Student: What is the target, and where does the binder sit?

Tutor: It is a RusA family crossover junction endodeoxyribonuclease from Faecalibaculum rodentium. The binder, a nanobody, sits against several strands and a neighbouring loop. Every structure and binding effect we discuss is computed, not measured.

Student: The target sequence is: MKKTKSANGLIEFTIPGKPPRATGQMRKAVRTARGVRFYDPPHVAAARKTLLEGVKVHAPEAPLEGPVKLSCTWAFEAQRKKDCGTWKVTRPDTDNMQKLLKDVMTLAGFWKDDAQVAMETCRKVWTDEPGIAISVELLN

The starting nanobody, numbered sequentially rather than by an antibody scheme, is: EVKLVESGGGLVQPGGSLRLSCAASGSLSSLFSVGWYRQTPGKQRDLVADITLGGNINYGDSVKGRFTISRDNTKNTVYLQMNSLKPEDTAVYYCYGENWFISSYWGQGTQVTVSS

Co-folded model of the target and the binder:
């Protein structure tokens, strides 16, 4: 799964390589002389950057308009061959994964607002060929 | 794209056996999971058995111990061995697959009838 397929309101692609495991919603608060400041921890910022780089090369020339269906398989590298093709039931949580992904896809220009995602399916699995398989489909 | 074609259905007596085959026209390894559903008139399709690329198998409760699913990626074929068949197993059996983008593929179905 190496290339973008784009036809009639369907975009399918893969982001090869290990998916990020850092998806926390945590902002760090520190007190400084200028008051309280909030920022993402470095591992969250790195995960966001990695995802953005992976999706932006697949973004349509103009944001999709109308409702979309987002389908994702997040495939994490298994430590044991026998675990390949089984469900991953450890962190990160799927809701956090999808929130991070939708945020970066919005920034990359897939849509103007992630509220346009009206249908969403996500699965989390172990694999010997890690990556994220993503399908975006306009709903009529 | 993968097309799925079932074979092996037919009429069999209670207690008998039948082996269903599902031939895939594309690479079976492009499917994350493959398996079998069955449907009687007026009811939803029920899971009979599925198997993932990694060999994880699920069976419907009513067929555990009697049915065995297997997957031969070199022949692009999924098999369902059905033993100790009961009249309640009478249904149209559909081969089913789901790819990595969570798109579904269904076969046309094959009728299995268990009757004396």
């Amino acid at each position: 799964m190496k290339k973008t397929k784009s036809a009639n309101g369907l975009i399918e692609f893969t982001i090869p390589g290990k998916p990020p495991r850092a998806t926390g919603q945590m902002r760090k608060a520190v007190r400084t002389a200028r008051g309280v400041r909030f920022y993402d921890p470095p591992h969250v910022a790195a995960a966001r950057k990695t995802l953005l780089e992976g999706v932006k090369v697949h973004a349509p020339e103009a944001p999709l308009e109308g409702p979309v269906k987002l389908s994702c398989t997040w495939a994490f590298e298994a430590q044991r061959k026998k675990d390949c093709g089984t469900w991953k039931v450890t962190r990160p949580d799927t809701d956090n994964m999808q929130k991070l992904l939708k945020d970066v896809m919005t920034l990359a220009g897939f849509w103007k607002d992630d509220a346009q995602v009206a249908m969403e399916t996500c699965r989390k699995v172990w694999t010997d060929e890690p990556g994220i398989a993503i399908s975006v489909e306009l709903l009529n | 794209e993968v097309k799925l074609v079932e074979s092996g259905g037919g009429l069999v007596q209670p207690g008998g056996s039948l082996r269903l085959s599902c031939a895939a026209s594309g690479s079976l390894s492009s499917l994350f999971s493959v398996g079998w559903y069955r449907q009687t008139p007026g009811k939803q399709r029920d899971l009979v058995a599925d198997i993932t690329l990694g060999g994880n198998i699920n069976y419907g409760d009513s067929v555990k111990g009697r049915f065995t699913i297997s997957r031969d990626n070199t022949k692009n074929t999924v098999y369902l061995q059905m033993n100790s068949l009961k009249p309640e197993d009478t249904a149209v059996y559909y081969c089913y697959g789901e790819n990595w983008f969570i798109s579904s593929y269904w076969g046309q179905g094959t009728q299995v009838t268990v009757s004396s």

In the first design, how does Ile102 to Phe in the binder's CDR3 look for binding?

Tutor: Promising: predicted binding improves. Ile102 rests on the target's Ser71, Thr121 and Arg123. Phe keeps these and reaches Cys72, perhaps because its ring covers more of the strand surface. The binder's Thr52 also settles against target Gly85. This becomes the current lead.

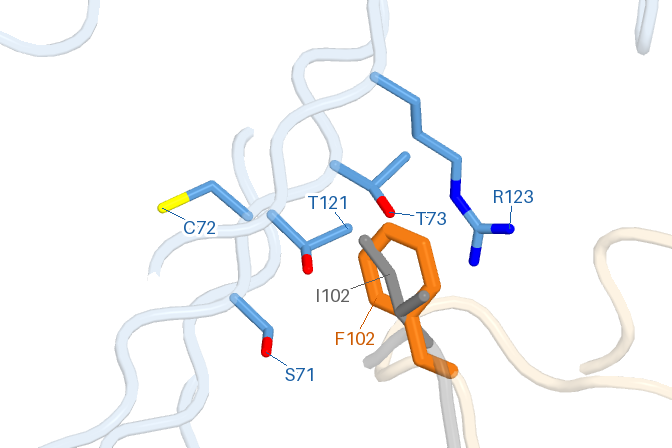
Ile102 to Phe near target Ser71, Cys72, Thr121 and Arg123, with the old side chain gray, the new one orange and target residues blue. Dashes in these pictures mark polar contacts in a single prediction; the text goes by what most predictions agree on, which may be fewer bonds.

Student: Does Ser30 to Thr with Phe101 to Trp make the binder stick better?

Tutor: No, predicted binding worsens. Neither residue at CDR1 position 30 holds a target contact. In CDR3, Phe101 lies against the target's Glu12, Phe13, Ala133, Ile134 and Ser135. Trp trades packing on Phe13 for a hydrogen bond to its backbone, and binder Thr52 loses its packing on Gly85. The larger ring may fit less well, though the mutations come together.

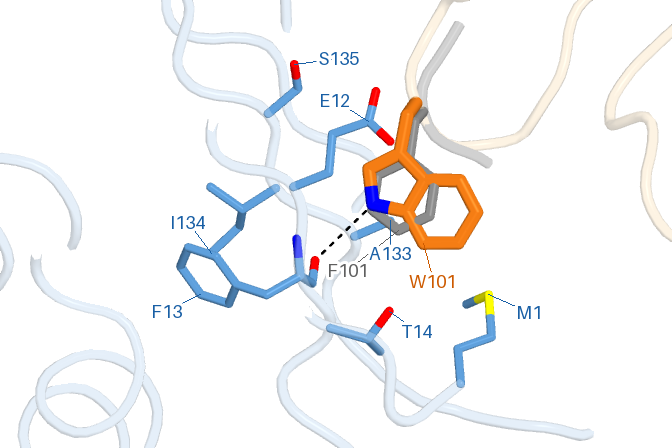
Phe101 to Trp near target Glu12, Phe13 and Ala133 to Ser135.

Student: Any binding penalty from Phe32 to Tyr?

Tutor: Yes, a large predicted penalty. Phe32, in CDR1, nestles against the target's Trp87, Arg123 and Val125, whereas the Tyr design has no reliable placement. The added hydroxyl may be crowded, or buried without a partner.

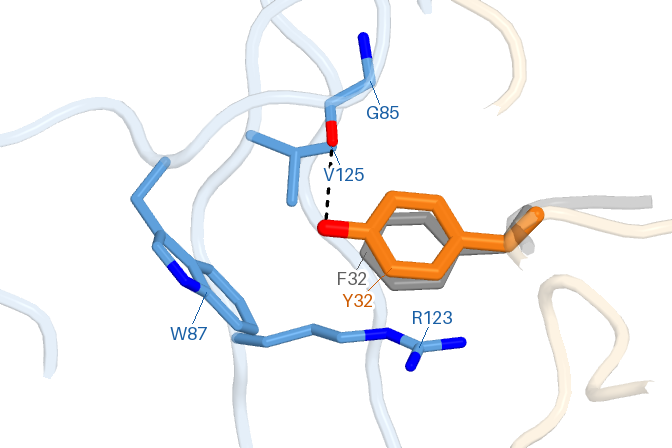
Phe32 to Tyr near target Trp87, Arg123 and Val125.

Student: Is Phe101 to Leu a favourable change?

Tutor: No, it is predicted to be strongly unfavourable, leaving the binding position uncertain. Leu is hydrophobic too, but probably cannot span the target's Glu12 and Ile134 strands as a flat ring does.

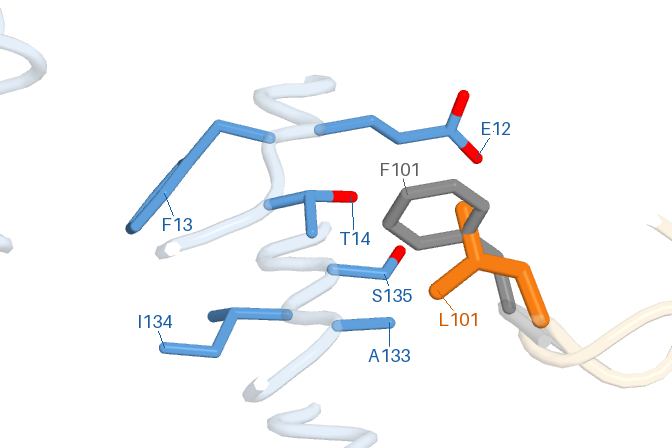
Phe101 to Leu near target Glu12 to Thr14 and Ala133 to Ser135.

Student: Where does Leu53 to Ser with Gly55 to Asn land relative to the current lead?

Tutor: On par in predicted binding. In CDR2, Leu53 only grazes target Cys84, and Ser53, Gly55 and Asn55 make no lasting contact, so there seems little to lose. The current lead stays.

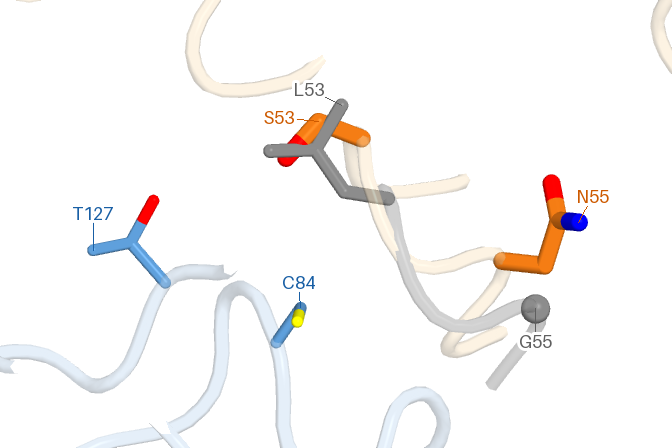
Leu53 to Ser and Gly55 to Asn, with target Cys84 and Thr127.

Student: With Phe32 to Leu and Phe101 to Tyr, would the complex be more or less stable?

Tutor: Much less stable, by prediction, with no dependable arrangement. The mutations alter both the ring against target Trp87 and the ring against target Ile134, so either could be responsible.

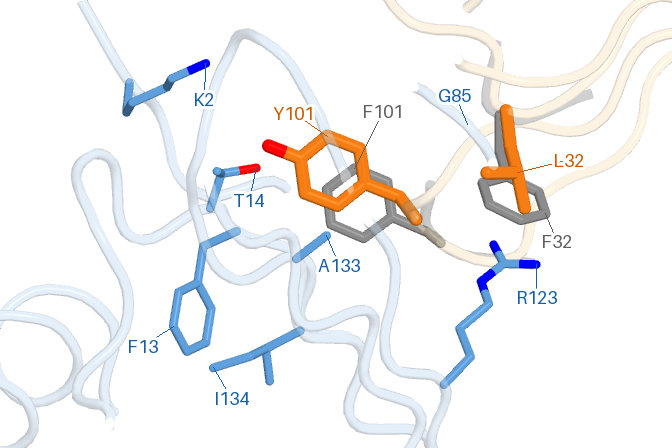
Phe32 to Leu and Phe101 to Tyr, laid onto the earlier design's pose, near target Phe13, Arg123 and Ile134.

Student: How does Asn56 to Arg with Glu98 to Pro look?

Tutor: Very poor; predicted binding deteriorates sharply, and the binder's placement is unresolved. In the current lead, CDR2's Asn56 hydrogen bonds to the backbone of target Lys82, and CDR3's Glu98 forms a salt bridge with target Arg123. Pro removes that charge and constrains the backbone, while Arg adds bulk; their effects cannot be separated.

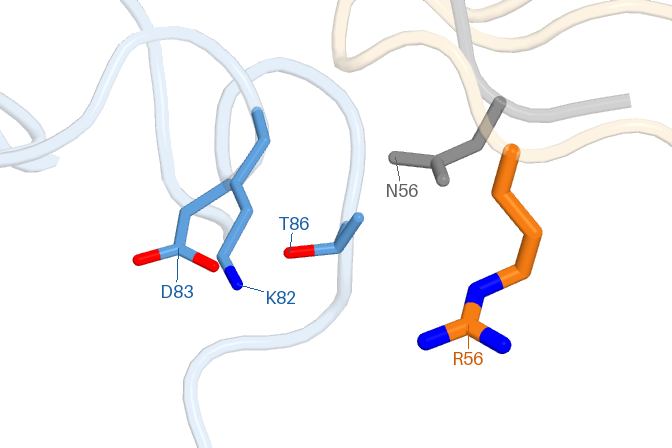
Asn56 to Arg near target Lys82, Asp83 and Thr86.

Student: Does Asn56 to Thr with Phe102 to Thr help the binder stick?

Tutor: No, predicted binding is far worse, without a trustworthy pose. Thr102 may be too small and polar to cover the target's Ser71, Thr121 and Arg123, but Asn56's bond to Lys82 is also at stake.

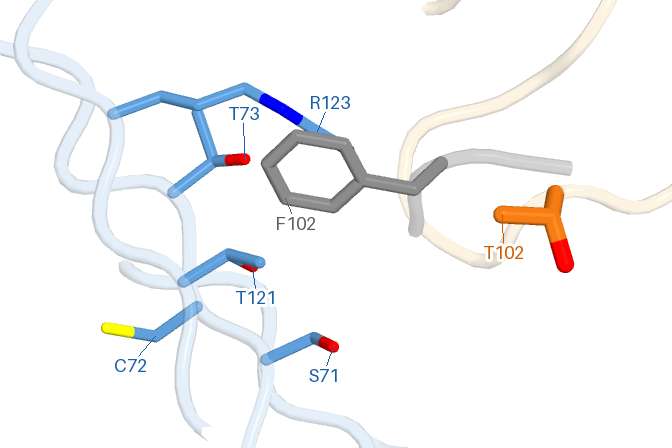
Phe102 to Thr near target Ser71, Cys72, Thr121 and Arg123.

Student: Is there a penalty for Phe32 to Ser with Asn56 to Phe?

Tutor: Yes, a heavy one is predicted, and no clear pose emerges. Ser would presumably leave a gap beside target Trp87 and Val125, and Phe cannot make Asn's side-chain hydrogen bonds. Either may matter.

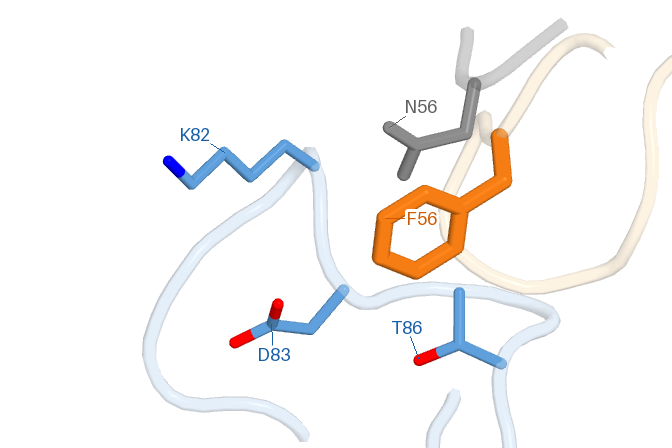
Asn56 to Phe, laid onto the earlier design's pose, near target Lys82, Asp83 and Thr86.

Student: Is Phe101 to Arg with Phe102 to Ser favourable?

Tutor: No, highly unfavourable in the prediction, with the binder's position in doubt. Two rings that cover the target's strands give way to a charged chain and a small polar one, likely sacrificing much of CDR3's packing.

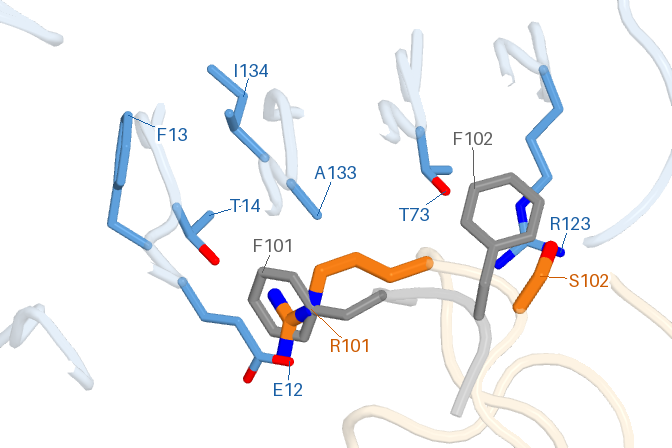
Phe101 to Arg and Phe102 to Ser, laid onto the earlier design's pose, near target Phe13, Thr73, Arg123 and Ile134.

Student: Where does Leu53 to Ile with Glu98 to Tyr land?

Tutor: Far below the current lead in predicted binding, with no convincing placement. Leu53 hardly meets the target, so losing Glu98's salt bridge to Arg123 is the likelier cause, although this pair cannot prove it.

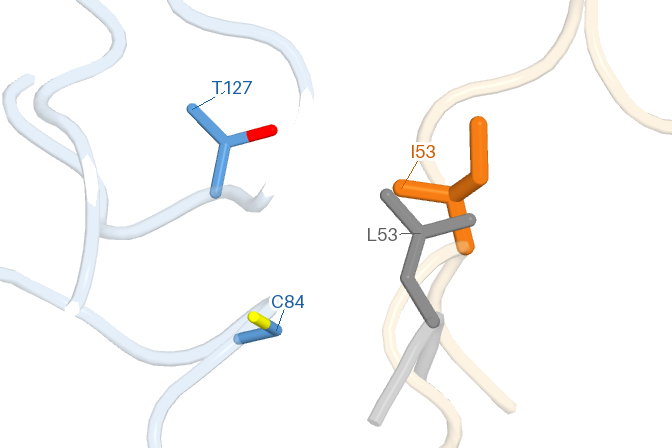
Leu53 to Ile near target Cys84 and Thr127.

Student: What do Leu53 to Phe and Phe102 to Ile do to the stability of the complex?

Tutor: It is predicted to be more stable. Where Leu only brushed target Cys84, Phe53 lies against Cys84, Gly85 and Thr127. Ile102 gives up Cys72, while binder Phe101 picks up target Thr14. This becomes the current lead. With Ile102 restored, it differs from the start only by Phe53, so that ring earns credit for the gain over the start, probably by reaching unused surface.

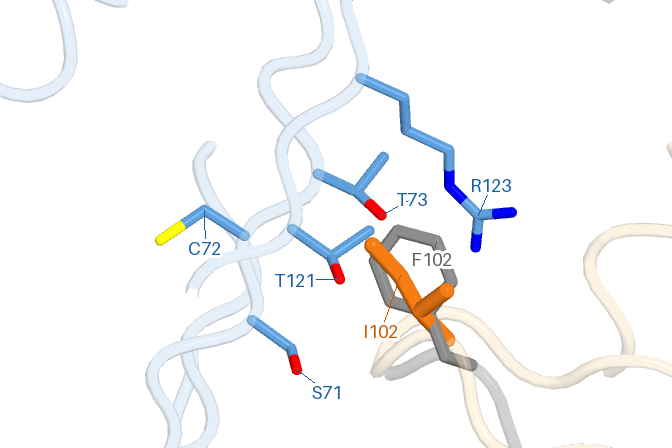
Phe102 to Ile near target Ser71, Cys72, Thr121 and Arg123.

Student: How does Glu98 to Ser look?

Tutor: Very poor; predicted binding falls steeply, and the pose becomes unreliable. Ser is short and neutral, so it cannot form the salt bridge with target Arg123. This lone mutation suggests the charge pair matters, consistent with the Pro and Tyr designs.

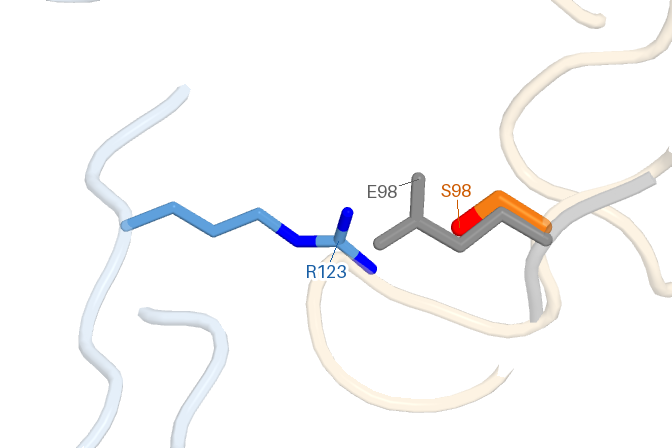
Glu98 to Ser, laid onto the earlier design's pose, with target Arg123.

Student: Does Asn56 to Gly with Phe101 to Tyr strengthen binding?

Tutor: No, it is expected to weaken it. Asn56 now just skims target Gly85 and Thr86, and Gly loses even that. Tyr101 keeps most of Phe's packing, but hydrogen bonds to target Thr14 instead of packing against it. These contacts don't clearly explain the decline or assign it to either mutation.

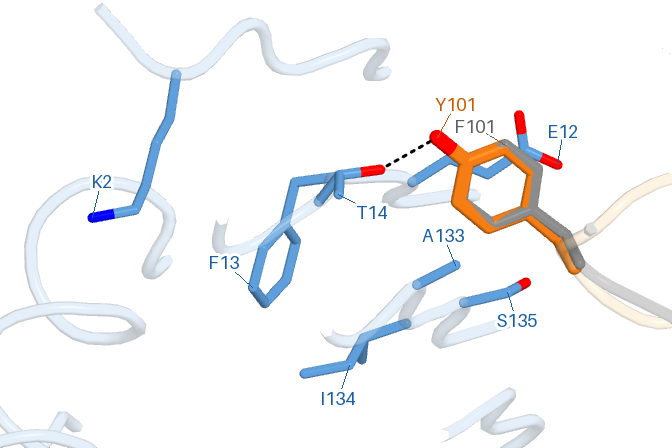
Phe101 to Tyr near target Glu12 to Thr14 and Ala133 to Ser135.

Student: Any penalty from Thr52 to Phe with Asn56 to Thr?

Tutor: None; the prediction is a bonus. In CDR2, Thr52 hydrogen bonds to the backbone of target Gly85. Phe52 instead leans on target Trp87, while Thr56 takes over the bond to Gly85, and binder Phe53 gains target Val125. The pair seems to add aromatic packing while keeping a polar anchor, though neither can claim the gain alone. Both are carried forward.

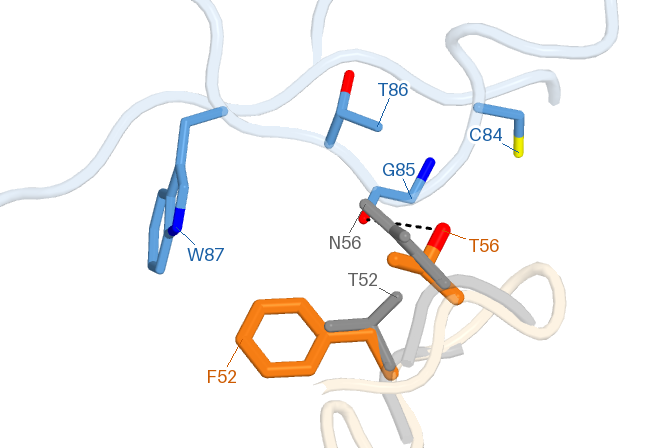
Thr52 to Phe and Asn56 to Thr near target Cys84, Gly85, Thr86 and Trp87.

Student: Which design is best overall?

Tutor: That one, carrying Thr52 to Phe, Leu53 to Phe and Asn56 to Thr. Its predicted binding is far better than the start's, with moderate confidence in the interface. Its sequence is: EVKLVESGGGLVQPGGSLRLSCAASGSLSSLFSVGWYRQTPGKQRDLVADIFFGGTINYGDSVKGRFTISRDNTKNTVYLQMNSLKPEDTAVYYCYGENWFISSYWGQGTQVTVSS

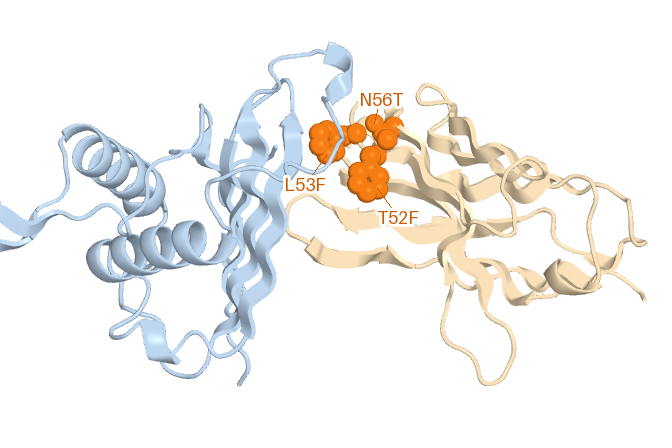
The whole final complex, target pale blue and binder pale orange, with side chains that differ from the start as orange spheres.

Student: So what does this target want from a binder?

Tutor: The predictions favour hydrophobic packing around a few polar anchors. Keep binder Glu98 paired with target Arg123, Phe32 against Trp87, Arg123 and Val125, and Phe101 across the Glu12 and Ile134 strands. Position 102 suits Ile or Phe. Binder Asn99 and Trp100 add backbone hydrogen bonds to target Arg123 and Thr73. In CDR2, they favour Phe53 against target Gly85, Val125 and Thr127, and Phe52 on Trp87 together with Thr56 bonded to Gly85.

Avoid removing the charge at 98, or replacing Phe32 or Phe101, even with similar residues. Small polar residues at 102 also look risky, though they appear only alongside other mutations.